# Fitting a nanobody to holo-[acyl-carrier-protein] synthase

The starting design is a nanobody that sits against a mostly helical surface of bacterial holo-[acyl-carrier-protein] synthase. All structures and binding changes here come from computer prediction, with no laboratory measurement.

Target sequence: MILGIGTDMTEIDRIRDSIARFGDRFLHRIFTPGEIAYCLRKRASEESFAARFAAKEAAAKALGTGISRGISWQEIEVRRQPGERPTIHFTGRAAERAVAMGIAAAHLSLTHTRGMALATVIVEGPGC

Starting nanobody: QLQLVESGGGLVQPGGSLRLSCEASGFAVSDVGIYWYRQAPGKQRELVAFINPDGRTWYADSVKGRFTISRDNAKNTVYLQMNSLRPEDTAIYYCAKILVTGGRIGFYWGKGTPVTVSS

Backbone model:
């Protein structure tokens, strides 16, 4: 059963400009250390950061909250193993919300074109 | 001039403990996030632990409950306390910070300190 869906789009230039202006402070407010480590391995790291920004917004929308009500950027983490699809992981108050909703699985799809990153998150309960 | 100097590595038996130090120069450790990475022979560097200026910490799943990162602002030093060490923890350990220059993002790395865990 689908319990929620969220979609978000983020301008890559917005993320690049925020990194250029605020650096460490911006990165550590929004992204987990694991996300930063992953993105910095990529040649065009701004695209990877923008995709994760969009994914975190989409996940928060799928929870029905947005980044609000005590749910922070750090509580929604995009993880990816080499050669595998990215996944969404919740911690803290985001995890509490997911448990309260009966979420058993979260699915993430990422894409980008020139200038934009797009993310879609679907959260679902138990199959049967 | 920016500098990160790791120390405290060595040979230890499984189940033992070590405390690594990362002494910073040219910036305050209280102003930026400090990372601990490790690199085992033949493997890529992997993130182990992190401490934010506000004191928030992060740990890789492989070390949670065994490693503790901390900061001493007066000594401008970040520590990694490593307990219950396993042979899999054998690696060169590096501290790092983010460096942003000309709109590019990278890491500034220390030289590393070797840790060997073996019987």
């Amino acid at each position: 059963m689908i319990l929620g869906i969220g979609t978000d789009m983020t301008e890559i230039d917005r993320i690049r400009d925020s990194i250029a202006r605020f650096g460490d402070r911006f990165l550590h407010r929004i992204f987990t250390p694991g996300e930063i480590a992953y993105c910095l391995r990529k040649r065009a790291s701004e695209e990877s950061f923008a995709a994760r920004f969009a994914a975190k917004e989409a996940a928060a929308k799928a929870l029905g909250t947005g980044i609000s009500r005590g749910i922070s950027w750090q509580e929604i983490e995009v993880r990816r193993q080499p050669g595998e699809r990215p996944t969404i992981h919740f911690t803290g108050r985001a995890a509490e919300r997911a448990v309260a909703m009966g979420i058993a699985a979260a699915h993430l799809s990422l894409t980008h074109t020139r200038g934009m990153a797009l993310a879609t998150v679907i959260v679902e309960g138990p199959g049967c | 001039q920016l500098q990160l100097v790791e120390s405290g590595g060595g040979l230890v038996q499984p189940g033992g403990s070590l405390r690594l130090s990362c002494e910073a120069s040219g910036f305050a450790v209280s102003d930026v996030g400090i990372y601990w990475y490790r690199q085992a022979p033949g493997k890529q560097r992997e993130l182990v632990a992190f401490i934010n200026p506000d004191g928030r910490t992060w740990y890789a799943d492989s070390v949670k409950g065994r490693f503790t990162i901390s900061r001493d602002n007066a000594k401008n030093t970040v520590y990694l306390q490593m307990n219950s060490l396993r042979p899999e923890d054998t690696a060169i350990y590096y501290c790092a910070k983010i460096l942003v220059t000309g709109g590019r993002i990278g890491f500034y790395w220390g030289k590393g300190t070797p840790v060997t865990v073996s019987s």

Numbering runs sequentially along each chain, without an antibody scheme, and residues are the nanobody's unless marked as the target's.

In CDR1, Val32 and Gly33 meet target Asp24, while Tyr35 hydrogen-bonds to target His28. Tyr35, framework Leu47, and Phe50 and Trp58 of CDR2 surround target Pro33. From CDR3, Ile98, Ile105 and Phe107 cover a hydrophobic patch formed by target Ile19, Leu27, Ile36, Leu40 and Phe49. Each trial is compared with the reference, the best design so far.

## CDR3 and the edge of CDR1

Problem: Phe107 rests against target Leu40. What does the mutation phenylalanine 107 to serine do?

Solution: The variant is predicted to bind much worse and has no reliable pose. A small polar side chain probably cannot cover the leucine as the ring does.

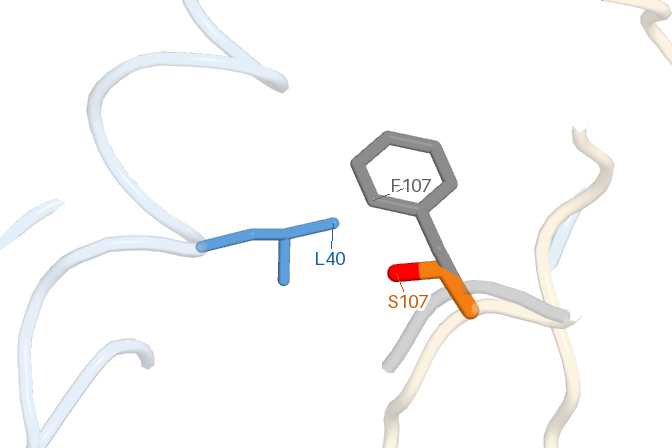
Phenylalanine 107 to serine near target Leu40, overlaid on the reference pose, with the old side chain gray, the new one orange and the target's residues blue. Only one of the repeated predictions is pictured each time, with dashes for its possible hydrogen bonds; some don't hold up in repeat predictions, and the text doesn't count them.

Problem: Val100 only grazes target Ile19 and Gly23. How does valine 100 to isoleucine fare?

Solution: It is predicted to be strongly advantageous and joins the reference. Ile100 sits against target Gly23, Ile98 reaches target His28, and Arg56 gains hydrogen bonds to target Gln74 and the backbone of target His28. The extra carbon may fill a gap and help settle the wider interface.

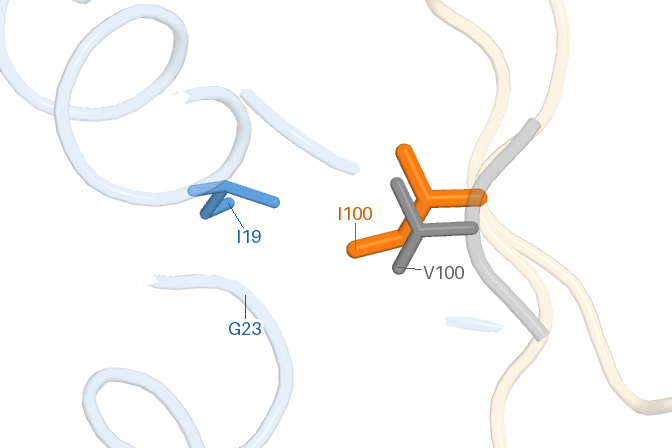
Valine 100 to isoleucine, with target Ile19 and Gly23.

Problem: Ala28 in CDR1 has no lasting contact, while Ile100 meets target Gly23. What about alanine 28 to threonine with isoleucine 100 to valine?

Solution: Predicted binding is much worse, and the placement becomes uncertain. Undoing the previous gain is the likely cause, although Thr28 is not tested alone.

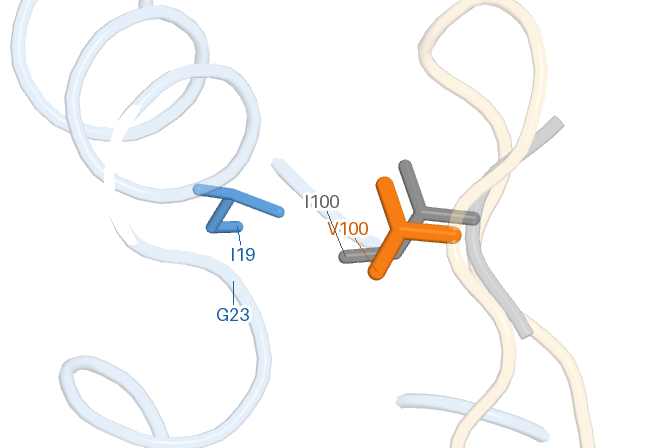
Isoleucine 100 to valine, with target Ile19 and Gly23.

## Around target Asp24 and the hydrophobic patch

Problem: The Gly33 backbone hydrogen-bonds to target Asp24. What follows from glycine 33 to proline?

Solution: The mutation is predicted to be very damaging, leaving no dependable pose. Proline lacks an amide hydrogen and restricts the backbone, and any side chain may crowd this close approach.

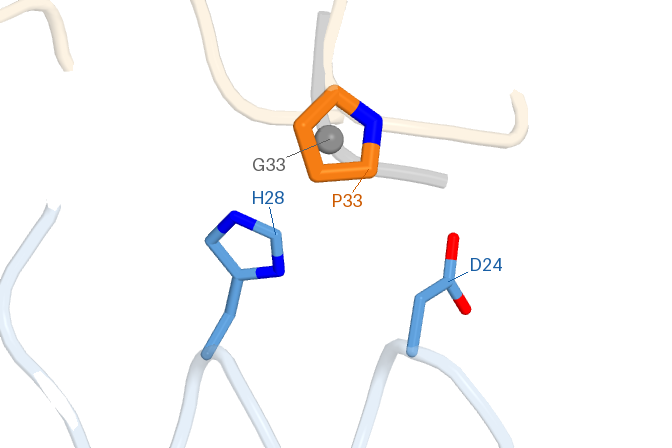
Glycine 33 to proline, with target Asp24 and His28.

Problem: Gly33 bonds to target Asp24, and Ile105 lies among target Ile19, Leu40, Glu46 and Phe49. How does glycine 33 to glutamine with isoleucine 105 to methionine compare?

Solution: This variant is predicted to bind far worse and cannot be placed with confidence. Glutamine may be too bulky, or flexible methionine may fit less snugly than branched isoleucine; the effects cannot be separated.

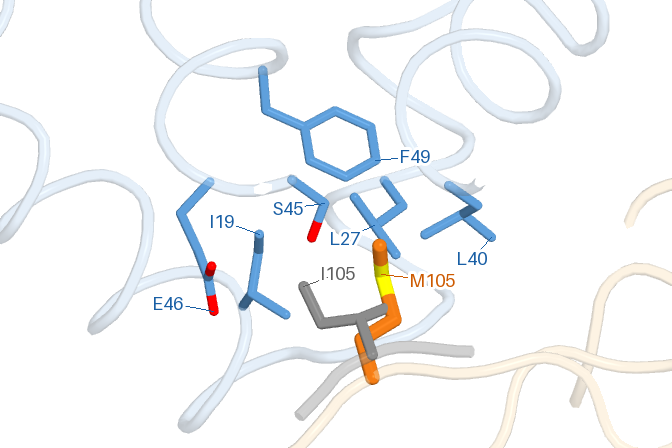
Isoleucine 105 to methionine, overlaid on the reference pose, with target Ile19, Leu27, Leu40, Ser45, Glu46 and Phe49.

## The aromatic side chains

Problem: Phe50 covers target His28 and Pro33, and Phe107 covers target Leu40. What happens with phenylalanine 50 to methionine and phenylalanine 107 to glycine?

Solution: Together they are predicted to be highly damaging, and no clear pose emerges. Removing both rings probably costs nonpolar packing at two parts of the site.

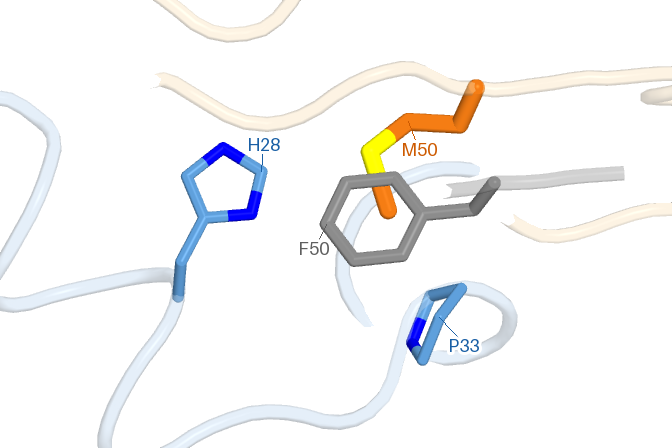
Phenylalanine 50 to methionine, with target His28 and Pro33.

Problem: At the same contact with target His28 and Pro33, what does phenylalanine 50 to tyrosine do?

Solution: The nanobody is predicted to bind much worse, without a trustworthy pose. Only a hydroxyl is added, which suggests that it finds too little room or no hydrogen-bond partner.

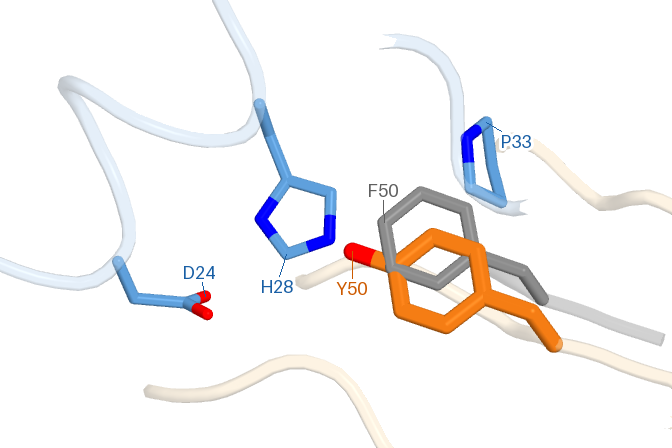
Phenylalanine 50 to tyrosine, with target Asp24, His28 and Pro33.

Problem: Tyr35 hydrogen-bonds to target His28 and leans on it and target Pro33. How does tyrosine 35 to methionine fare?

Solution: Much worse binding is predicted. With the pose uncertain, contacts offer no explanation, though a long, flexible side chain may suit this spot poorly.

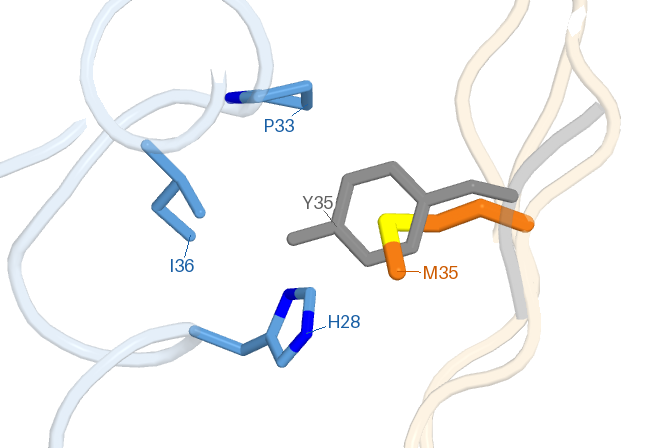
Tyrosine 35 to methionine, with target His28, Pro33 and Ile36.

Problem: Tyr35 and Arg56 both hydrogen-bond to target His28, and Arg56 also to target Gln74. What about tyrosine 35 to phenylalanine with arginine 56 to tyrosine?

Solution: The pair is predicted to be severely damaging and yields no reliable placement. Tyrosine may be unable to reproduce arginine's two-point attachment, but neither mutation can be blamed alone.

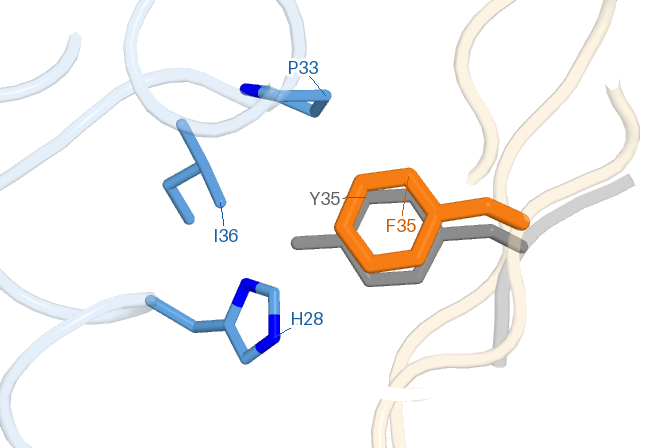
Tyrosine 35 to phenylalanine, with target His28, Pro33 and Ile36.

## The CDR3 rim

Problem: Gly103 just brushes target Glu46. What is the effect of glycine 103 to alanine?

Solution: It is predicted to be tolerated, with essentially no change, so the reference keeps glycine. Ala103 makes the same faint contact, and its methyl probably has little to pack against.

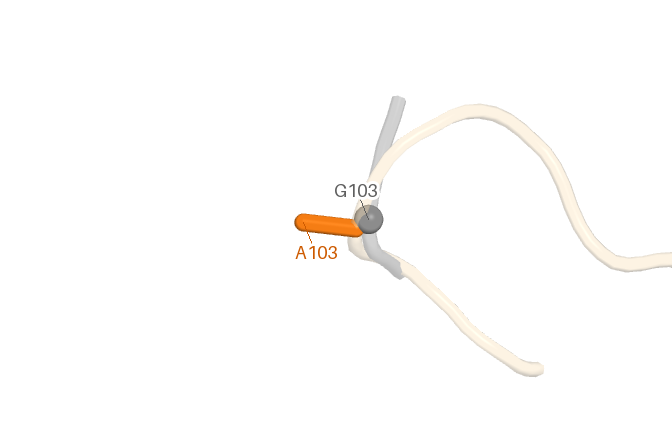
A close view of glycine 103 to alanine.

## From target Asp24 to Leu40

Problem: Tyr35 still touches target Pro33 and bonds to target His28. What comes of tyrosine 35 to threonine?

Solution: The variant is predicted to bind better and becomes the reference. Thr35 makes no persistent contact, but Ile98 gains packing with target Ile36, and Phe107 with target Ala37. The tyrosine's hydrogen bond thus appears dispensable. Short, branched threonine may support the strand and let CDR3 settle in a way methionine does not.

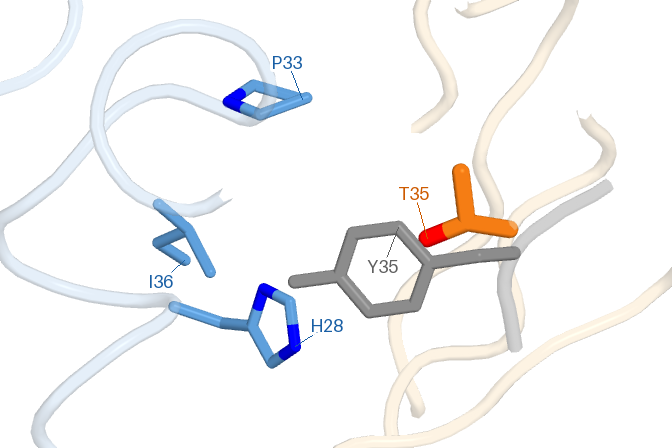
Tyrosine 35 to threonine, with target His28, Pro33 and Ile36.

Problem: Asn52 skims target His28, and Trp58 lies against target Pro33. How does asparagine 52 to serine with tryptophan 58 to aspartate compare?

Solution: The combination is predicted to be damaging. Ser52 has no stable contact, and Asp58 scarcely reaches target Pro33. Aromatic rings pack well against proline, so losing tryptophan is a plausible cause, though serine may contribute.

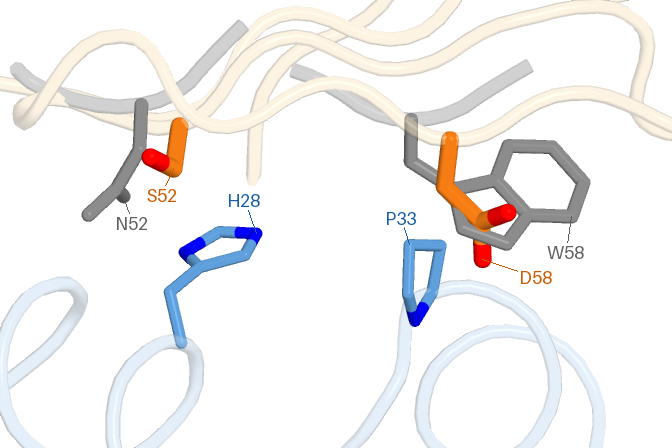
Tryptophan 58 to aspartate and asparagine 52 to serine, with target His28 and Pro33.

Problem: Neither Val29 in CDR1 nor Pro53 in CDR2 consistently touches the target. What do valine 29 to isoleucine and proline 53 to histidine do?

Solution: They are predicted to be advantageous, and both enter the reference. His53 now lies against target Arg25, while Ile29 still lacks a lasting contact. The added packing may explain the gain, but either mutation could also adjust its loop.

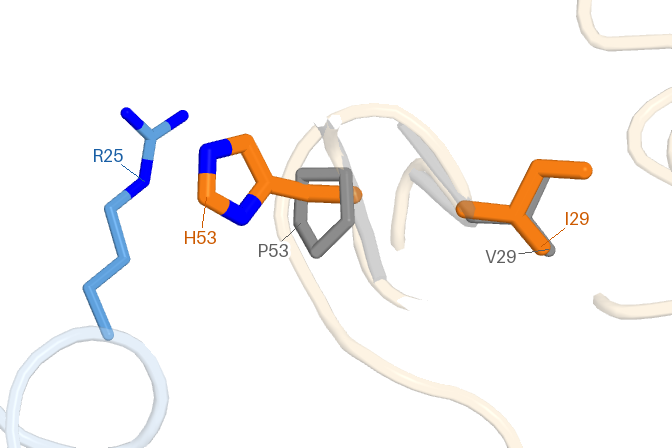
Proline 53 to histidine and valine 29 to isoleucine, with target Arg25.

Problem: Gly33 retains its backbone bond to target Asp24. What happens with glycine 33 to histidine?

Solution: Binding is predicted to be far worse, with no convincing pose. Histidine keeps the amide hydrogen that proline lacks, so crowding or backbone strain is the likelier common explanation at this position.

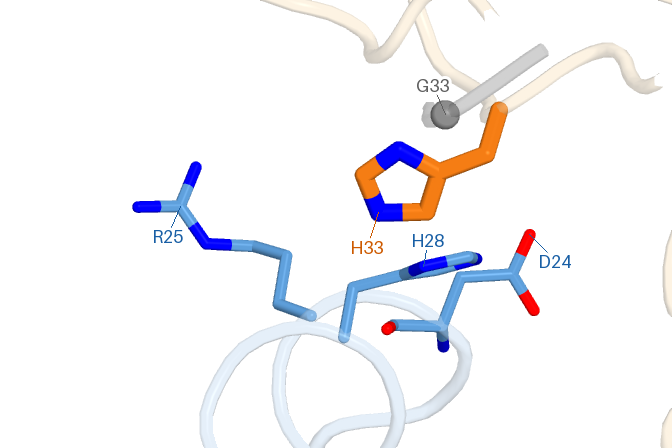
Glycine 33 to histidine, with target Asp24, Arg25 and His28.

Problem: Phe50 contacts target His28 and Pro33, and Phe107 contacts target Leu40. What about phenylalanine 50 to glutamine with phenylalanine 107 to leucine?

Solution: This design is predicted to bind worse. Gln50 hydrogen-bonds to target His28 and still meets target Pro33, Leu107 stays on target Leu40, and Asn52 gains packing with target His28. However, Arg56 loses its bond to target Gln74. The new contacts apparently do not repay the loss of that bond and two rings.

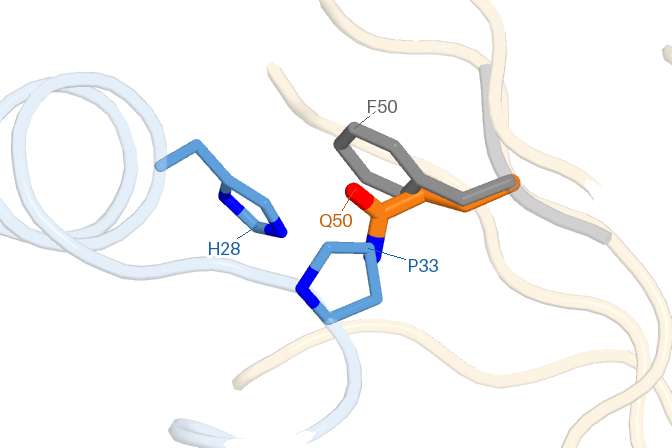
Phenylalanine 50 to glutamine, with target His28 and Pro33.

## The whole interface

The best design of the series combines valine 29 to isoleucine, tyrosine 35 to threonine, proline 53 to histidine and valine 100 to isoleucine. It has a confidently modelled interface and is predicted to bind much better than the start.

Final nanobody: QLQLVESGGGLVQPGGSLRLSCEASGFAISDVGITWYRQAPGKQRELVAFINHDGRTWYADSVKGRFTISRDNAKNTVYLQMNSLRPEDTAIYYCAKILITGGRIGFYWGKGTPVTVSS

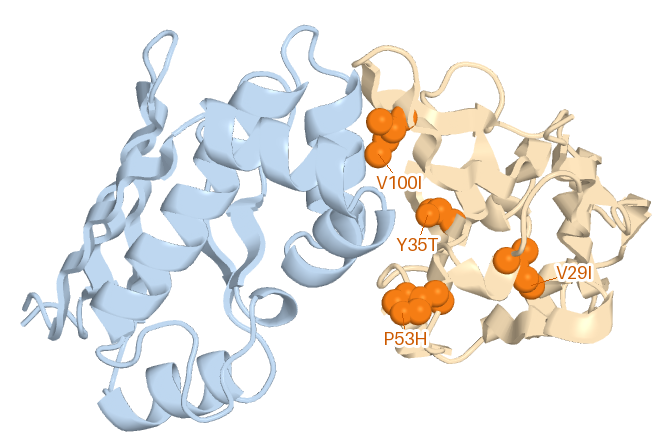
The final complex, with the target pale blue, the nanobody pale orange and side chains that differ from the start as orange spheres.

The predictions favor substantial nonpolar side chains in CDR3: Ile98, Ile105 and Phe107 over the hydrophobic patch, and isoleucine rather than valine at 100, against target Gly23. They also favor Leu47, Phe50 and Trp58 around target Pro33, with compact threonine at 35. Polar anchoring comes from the Gly33 backbone at target Asp24 and from Arg56 at target His28 and Gln74. His53 may add useful packing against target Arg25.

They argue against a larger residue in place of Gly33, methionine at 35, tyrosine at 50 and serine at 107. Giving up the rings at 50 or 58 also looks unfavorable, although that evidence comes only from paired mutations.